Designing a nanobody against an anti-sigma factor antagonist

The target is an anti-sigma factor antagonist from Flavobacteriales, or possibly one domain of it. Its binding site is mostly helical, with hydrophobic side chains among small polar ones and loops at the edges.

Target sequence: MNLKFSTIIEGDCSIVMLSGKILSDGDIEGLSNHIDQLTNWKVIFDLSQLSHINSSGISVFVKTMTKCRINHGDLMITNPNKMISQLFEITKMNEVFTIQNSNEAALNQFK

Starting nanobody: EVQLVESGGGLVQAGGSLRLSCVASGIGANLDLMAWYRQPPGNERDWVATIVDDLVTYADSVKGRFTVSRDNAKNTLYLQMNSLEPEDTATYYCWDFDSNIWGQGTLVTVSS

Backbone model:
Amino acid sequence: MNLKFSTIIEGDCSIVMLSGKILSDGDIEGLSNHIDQLTNWKVIFDLSQLSHINSSGISVFVKTMTKCRINHGDLMITNPNKMISQLFEITKMNEVFTIQNSNEAALNQFK
Amino acid sequence: EVQLVESGGGLVQAGGSLRLSCVASGIGANLDLMAWYRQPPGNERDWVATIVDDLVTYADSVKGRFTVSRDNAKNTLYLQMNSLEPEDTATYYCWDFDSNIWGQGTLVTVSS
Repeated sequence: MNLKFSTIIEGDCSIVMLSGKILSDGDIEGLSNHIDQLTNWKVIFDLSQLSHINSSGISVFVKTMTKCRINHGDLMITNPNKMISQLFEITKMNEVFTIQNSNEAALNQFK
Repeated sequence: EVQLVESGGGLVQAGGSLRLSCVASGIGANLDLMAWYRQPPGNERDWVATIVDDLVTYADSVKGRFTVSRDNAKNTLYLQMNSLEPEDTATYYCWDFDSNIWGQGTLVTVSS
């Protein structure tokens, strides 16, 4: 497993901190199971420690965003590194995801 | 090795329709995120649409006229193009994110 994650609760928001790399379907499986168990629909994925993402990872982010929005919340992405930001731009996922410069900015927007 | 082959291009009158196909082959292809691009004659390659899972995002210039779909059993990505305009004239390419492989393209010419 190349991906680790942890979640903290801030008010009615879940901040999921991702670290390492998403290189294969096996790396994302634990995160997918964790997301299925969330009860807060205001979710932040903090990418500050994430160095790489593949299409399966982006798909899980999209599925999470959709599930949150159906339940009257949202998914926000924070702190992508330069490479991941460029991958979002190339794929146009930067027009799909709400991306914030910090967890604080994302929390303020949920208010 | 992933290979992508586009087909379905041709000459069509303005207002007409075409459906393009992109057939993917190769061992271990992960096709979760794919895109359509187009290159008008003498111009840079422009983004048309991206599909990831069931979500499709379109360029503003094609919204409401173009539809992306796929058939996972056939490893085929489709681009249905309706209400074609002369400005849609281009070579159309499909692209796979994980492999960074492009097809060789299929030419669409829309005459007025």

Numbering runs sequentially along each chain, with no antibody scheme. All structures and binding effects here are computed, and only experiments could confirm them.

At the start, the nanobody's CDR1 lies against the target's Ser55, Ser56, Ile58 and Thr91. CDR2 covers the helix around Val62 and reaches Met93 and Val96, while CDR3 spans Ser55, Leu87 and Ile90. Each variant alters the nanobody and is compared with the template, the best design up to that point.

The first variant, isoleucine in place of Leu33 in CDR1, is predicted to diminish binding. Leucine rests on the target's Ile58 and Thr91, and isoleucine keeps both while adding Ser55. However, the nanobody's Tyr37 and Thr50 lose their hydrogen bonds to the backbone of the target's Ile90 and Thr91. Isoleucine branches closer to the main chain, which may shift how the surfaces sit together.

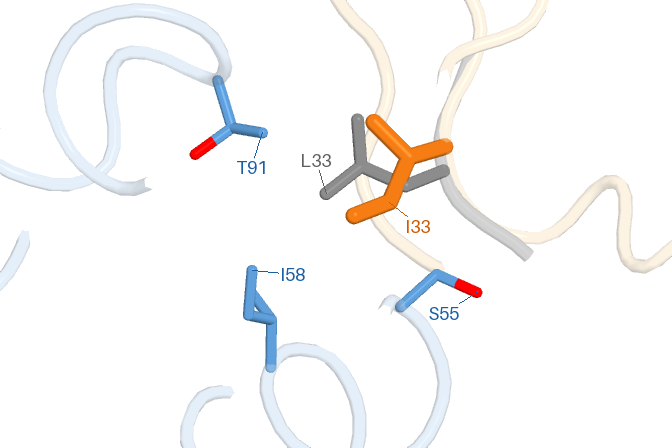
Isoleucine in place of Leu33 beside the target's Ser55, Ile58 and Thr91, with the old side chain gray, the new one orange and target residues blue. The close-ups each come from a single predicted structure, whose polar contacts are dashed; the discussion ignores those that don't recur across predictions.

Combining tyrosine in place of Leu33, serine in place of Val52, glutamine in place of Asp53 and valine in place of Phe97 is predicted to diminish binding sharply. No reliable pose emerges. The old residues at 33, 52 and 97 all touch the target's Ile58, so the set may disrupt a shared hydrophobic patch, though no single change can be blamed.

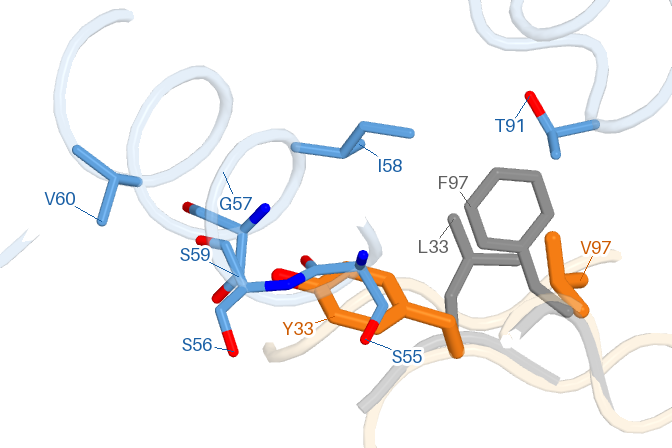
Valine in place of Phe97 and tyrosine in place of Leu33, laid onto the template's pose near the target's Ser55, Ile58 and Thr91.

Methionine in place of Asp32, tyrosine in place of Leu33, asparagine in place of Thr57 and alanine in place of Trp95 together are also predicted to diminish binding greatly, leaving the pose uncertain. Among other things, this removes the large CDR3 ring that covers the target's Ile90 and Thr91, and Asp32's hydrogen bond to the target's Ser56.

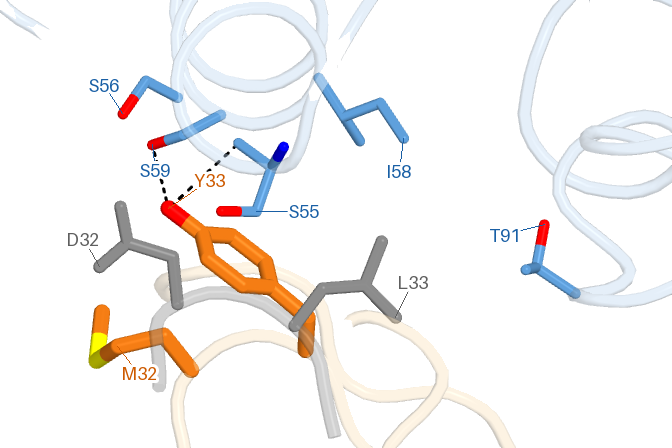
Tyrosine in place of Leu33 and methionine in place of Asp32, with the target's Ser55, Ser56, Ile58 and Thr91.

Alanine in place of Asp53, in CDR2, is predicted to boost binding. Both side chains lie against the target's Lys63, and the aspartate makes no salt bridge there, so its charge may contribute little. The backbone hydrogen bonds made by the nanobody's Tyr37 and Thr50 disappear, however, and the contacts do not explain the gain. This variant becomes the template.

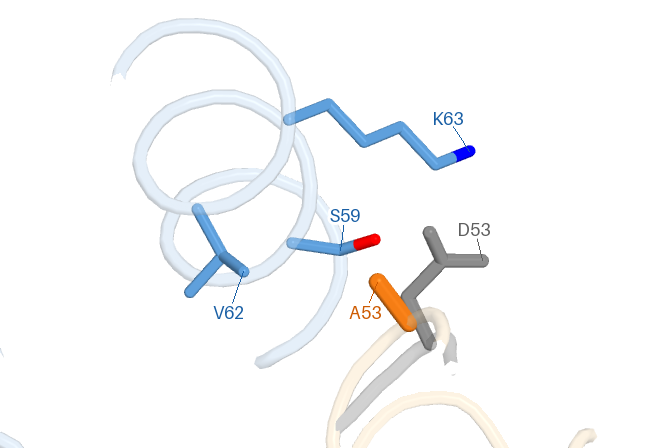
Alanine in place of Asp53, near the target's Ser59, Val62 and Lys63.

With tyrosine in place of Asp98, in CDR3, predicted binding diminishes steeply and the nanobody has no dependable placement. The aspartate hydrogen-bonds to both the backbone and the side chain of the target's Ser55. A long aromatic side chain probably cannot reproduce that close polar fit.

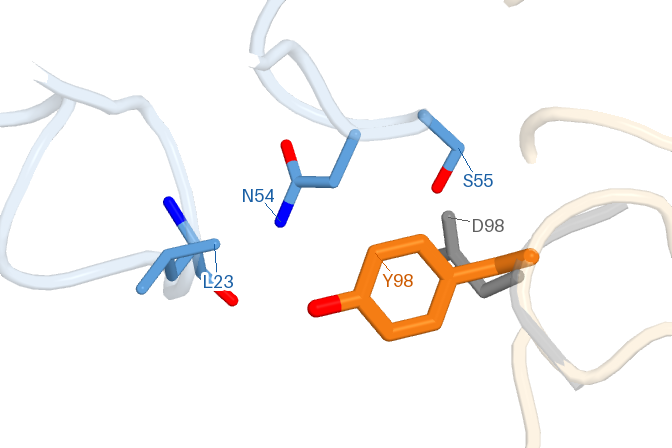
Tyrosine in place of Asp98, laid onto the template's pose by the target's Leu23, Asn54 and Ser55.

The next variant has tyrosine in place of Asp32, phenylalanine in place of Leu33, leucine in place of Ala53 and tryptophan in place of Phe97, and is predicted to diminish binding severely. The pose is again unresolved. Every new side chain is larger, and crowding around the target's Ser55 and Ile58 is a plausible cause.

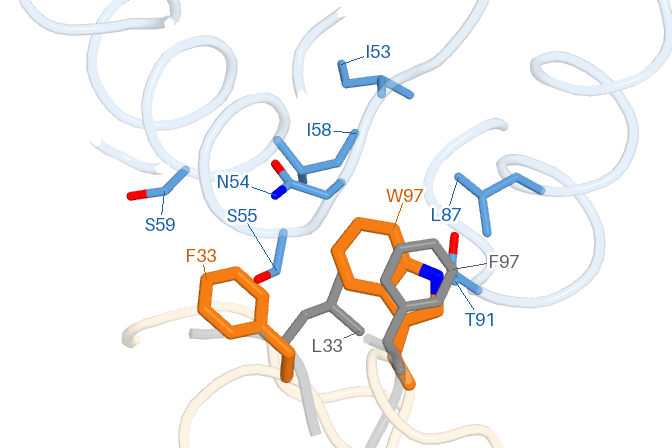
Tryptophan in place of Phe97 and phenylalanine in place of Leu33, with the target's Ser55, Ile58, Leu87 and Thr91.

Serine in place of Asp32, leucine in place of Val52, aspartate in place of Ala53 and isoleucine in place of Thr57 are jointly predicted to boost binding. Ser32 only grazes the target's Ser55, giving up the hydrogen bond to Ser56 but removing a negative charge near the target's Asp25. Leu52 brings more hydrophobic bulk to the same target residues that valine touched: Ile58, Ser59, Val62 and Met93.

The restored Asp53 now hydrogen-bonds to the target's Ser59. Ile57 lies against the target's Lys92 and Val96, where threonine only brushed Val96, and the backbone hydrogen bonds from the nanobody's Tyr37 and Thr50 return. Fuller CDR2 packing may help, but the credit belongs to the set, which carries forward as the template.

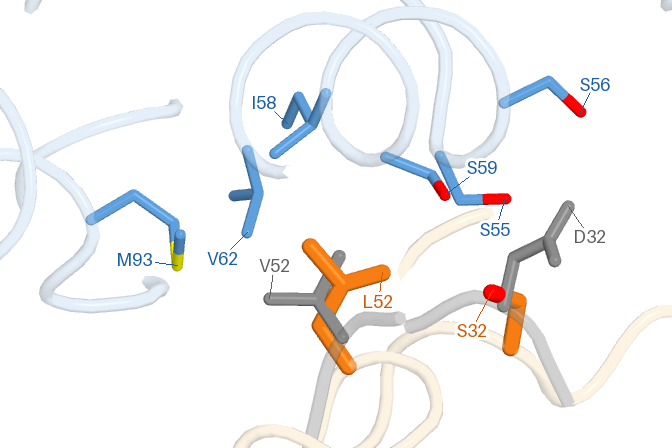
Leucine in place of Val52 and serine in place of Asp32, with the target's Ser55, Ile58, Val62 and Met93.

Valine in place of Met34, in CDR1, is predicted to boost binding as well. Neither residue makes steady contact with the target. Elsewhere, the nanobody's Trp95 gains the target's Leu87, while Leu55 leaves the target's Val96 and Phe97 leaves its Ile58. Position 34 usually points into a nanobody's core, so valine may act by adjusting nearby loops. The change joins the template.

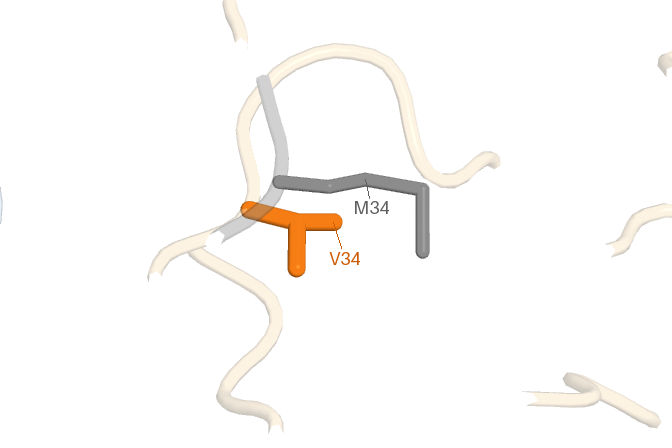
Valine in place of Met34, with no target residue close enough to be drawn.

Returning to aspartate in place of Ser32 leaves predicted binding about the same. Either side chain only skims the target's Ser55, although the nanobody's Phe97 picks up the target's Ile53 and Ile58. This suggests that serine was not the main source of the earlier joint gain. The template keeps Ser32.

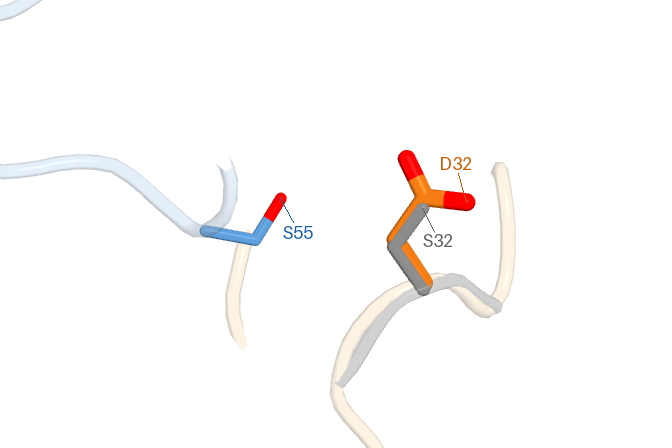
Aspartate in place of Ser32, beside the target's Ser55.

Methionine in place of Phe97 is likewise predicted to make little difference. The phenylalanine touches the target's Asn54, Ser55, Leu87 and Thr91, whereas methionine keeps Asn54 and Leu87 and trades the others for Ile58. A sizeable hydrophobic side chain seems to serve here even without a ring. Phe97 stays.

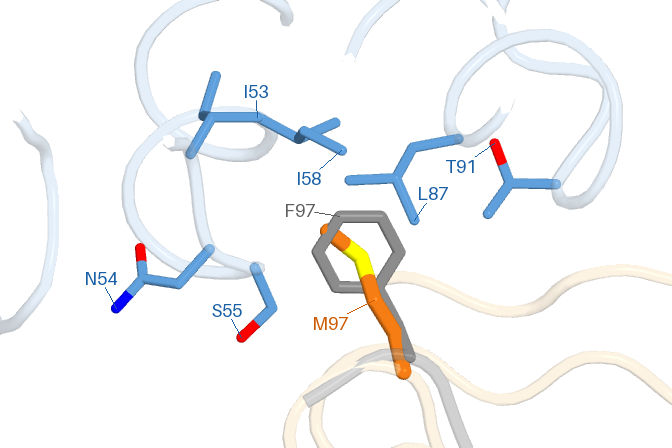
Methionine in place of Phe97, among the target's Asn54, Ser55, Ile58, Leu87 and Thr91.

Arginine in place of Asp98 is predicted to diminish binding drastically, with no credible pose. The target's Ser55 sits at the start of a helix, where exposed backbone NH groups tend to welcome a negative hydrogen-bond acceptor. Arginine is a long, positive donor, so it probably suits the spot poorly.

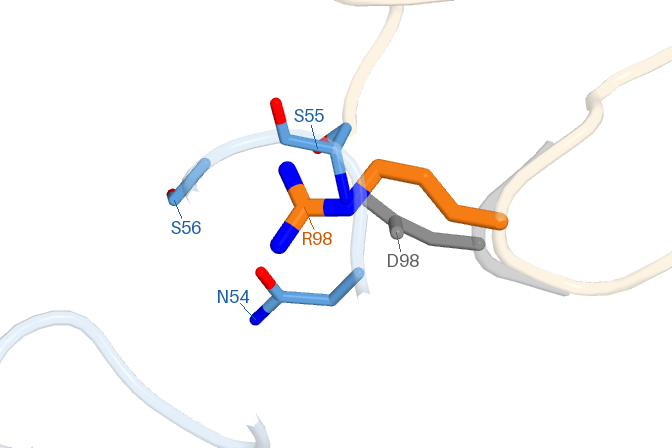
Arginine in place of Asp98, laid onto the template's pose by the target's Asn54, Ser55 and Ser56.

A large drop in binding is predicted for leucine in place of Thr50, in CDR2. Leucine still touches the target's Thr91, but has no hydroxyl to bond with its backbone. The nanobody's Tyr37 also loses its bond to the target's Ile90, and Leu33 and Ile57 lose the target's Ile58 and Val96. The alanine variant at 53 improved without those backbone bonds, so leucine's extra bulk may matter as much as the missing hydroxyl.

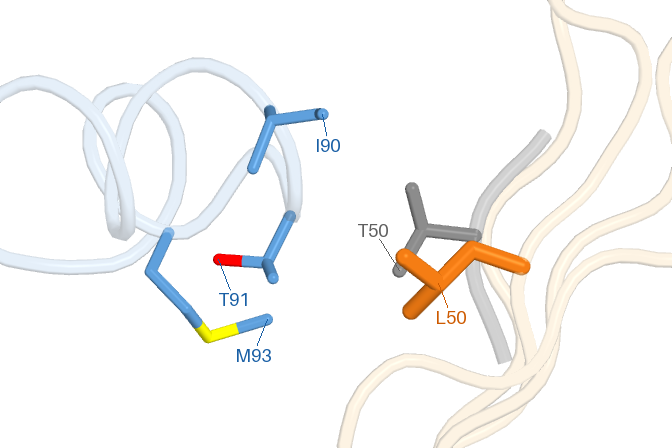
Leucine in place of Thr50, against the target's Ile90, Thr91 and Met93.

Aspartate in place of Leu33 is predicted to diminish binding heavily, and no trustworthy pose remains. In this template the leucine fits against the target's Ser55, Ile58 and Thr91. Aspartate would probably bury a charge beside Ile58. Together with the isoleucine result, this suggests that both hydrophobicity and shape count here.

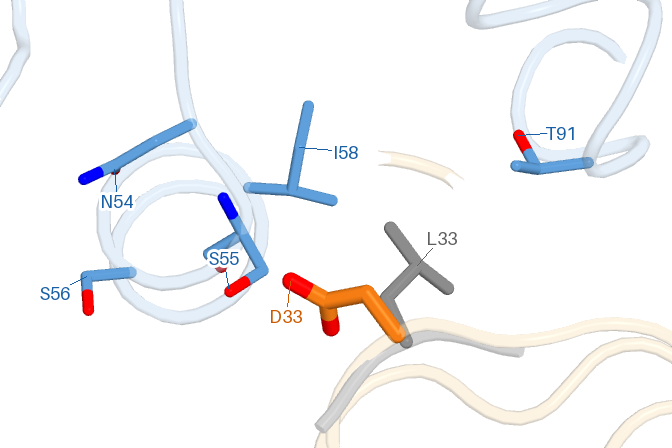
Aspartate in place of Leu33, laid onto the template's pose near the target's Ser55, Ile58 and Thr91.

Phenylalanine in place of Asp98 is predicted to diminish binding by a wide margin, without a settled pose. Its ring cannot replace the aspartate's hydrogen bonds to the target's Ser55.

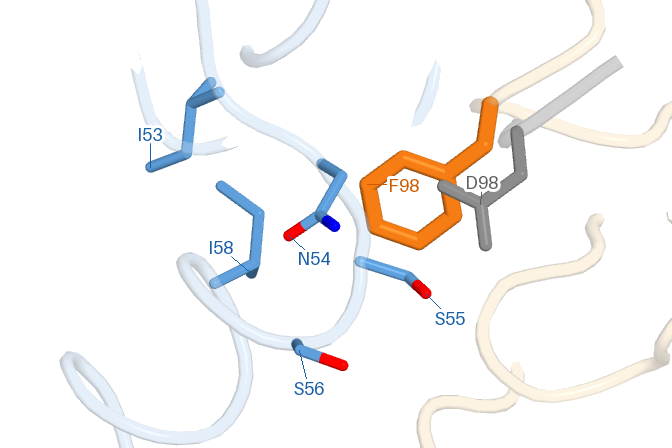
Phenylalanine in place of Asp98, laid onto the template's pose by the target's Asn54, Ser55 and Ser56.

For serine in place of Asp98, predicted binding again diminishes greatly and the pose is uncertain. Serine is small and polar, so bulk alone cannot explain the losses at this position. The target's Ser55 appears to need the reach and charge of the carboxylate.

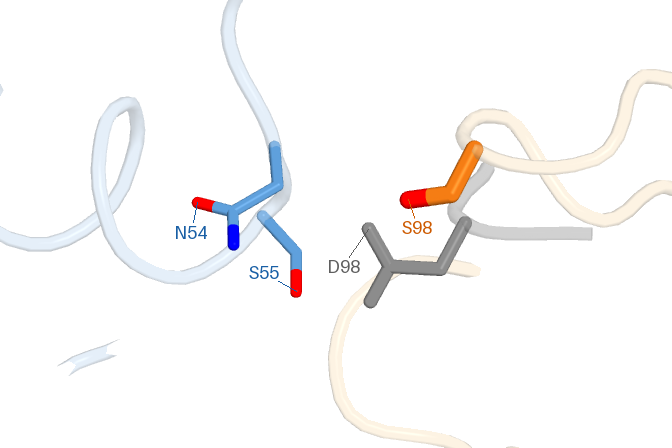
Serine in place of Asp98, laid onto the template's pose by the target's Asn54 and Ser55.

Glutamine in place of Asn30, asparagine in place of Thr50, asparagine in place of Leu55 and glutamate in place of Phe97 are together predicted to diminish binding sharply. No convincing pose forms. The set alters the threonine that bonds to the target's Thr91 and makes the hydrophobic partners of its Val62 and Leu87 polar, and any of these could contribute.

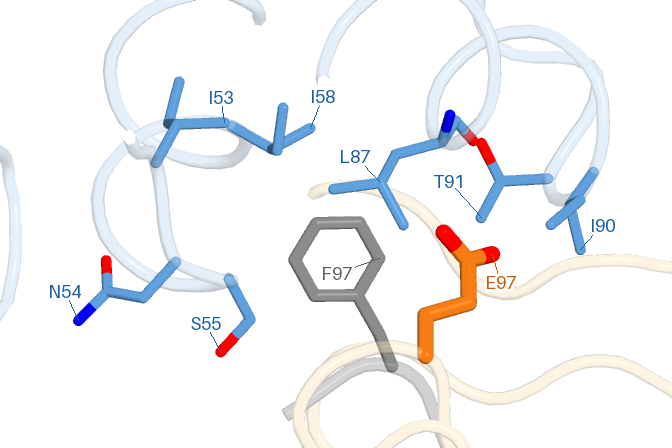
Glutamate in place of Phe97, laid onto the template's pose among the target's Asn54, Ser55, Leu87 and Thr91.

Aspartate in place of Asn30, in CDR1, leaves predicted binding essentially unchanged. Asn30 hydrogen-bonded to the target's Ser55 and Ser56 in the starting design, but has no steady contact in this template, and neither does aspartate. The change is not kept.

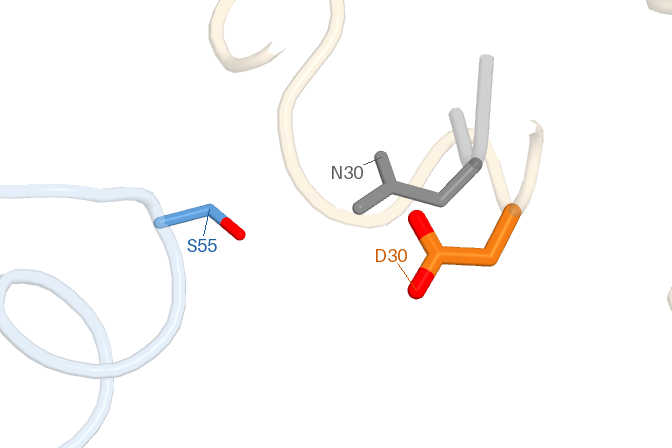
Aspartate in place of Asn30, near the target's Ser55.

Glutamine in place of Asn30, this time alone, is also predicted to be about neutral. The longer side chain still finds no lasting partner, so it is unlikely to explain the loss when it came with other changes. Asn30 stays.

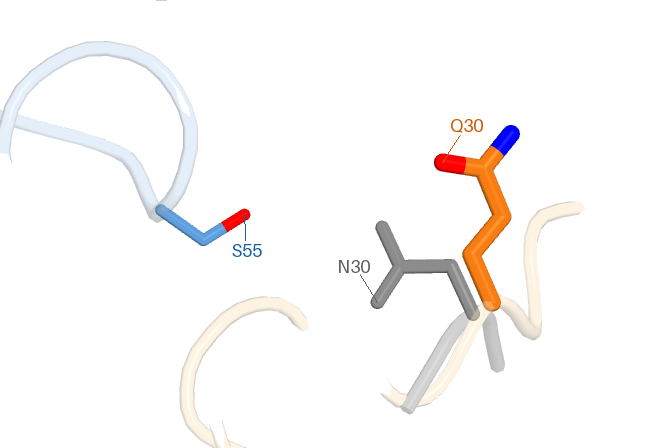
Glutamine in place of Asn30, near the target's Ser55.

Phenylalanine in place of Ala35, at the end of CDR1, is predicted to diminish binding greatly, with no reliable pose. Alanine only just reaches the target's Ile90, but that light contact need not mean spare room. A ring probably crowds the target or neighboring nanobody side chains.

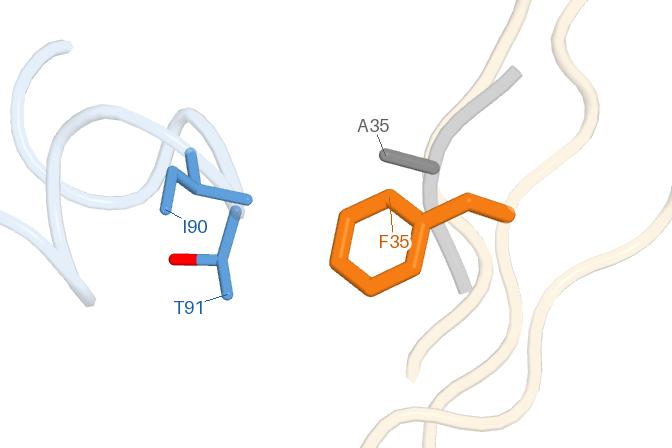
Phenylalanine in place of Ala35, beside the target's Ile90 and Thr91.

The best design overall is the template that gained Val34. It differs from the start by Ser32, Val34, Leu52 and Ile57, has a confidently modelled interface, and is predicted to bind far better.

Final nanobody: EVQLVESGGGLVQAGGSLRLSCVASGIGANLSLVAWYRQPPGNERDWVATILDDLVIYADSVKGRFTVSRDNAKNTLYLQMNSLEPEDTATYYCWDFDSNIWGQGTLVTVSS

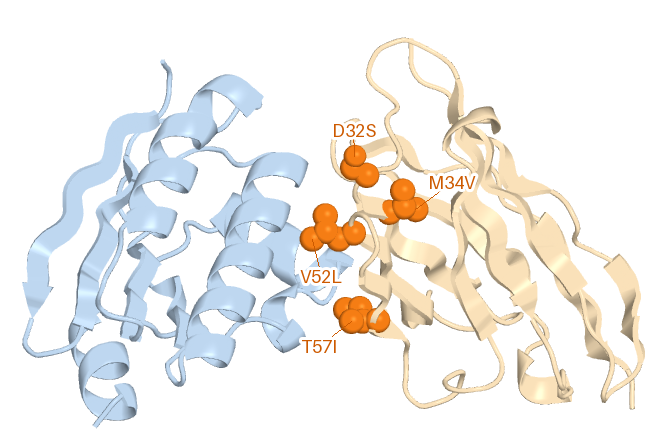
The whole final complex, with the target pale blue, the nanobody pale orange and side chains that differ from the start as orange spheres.

For this target, the predictions favor hydrophobic packing bordered by precise polar contacts. The nanobody's Leu33 covers the target's Ile58 and Thr91, while Trp95 and a large nonpolar residue at 97, phenylalanine or methionine, cover the area around the target's Leu87. In CDR2, Leu52, Leu55 and Ile57 extend that packing over the target's Val62 and Val96, though none was tested alone. Valine is favored at 34, away from the interface.

The clearest polar preference is for Asp98 against the target's Ser55. The nanobody's Thr50, alongside framework Tyr37, bonds to the target's backbone at Thr91 and Ile90. Positions 30 and 32 tolerate the polar swaps tried singly. The predictions argue against replacing Asp98, putting a charge or an early branch at 33, and adding bulk at 35 or 50.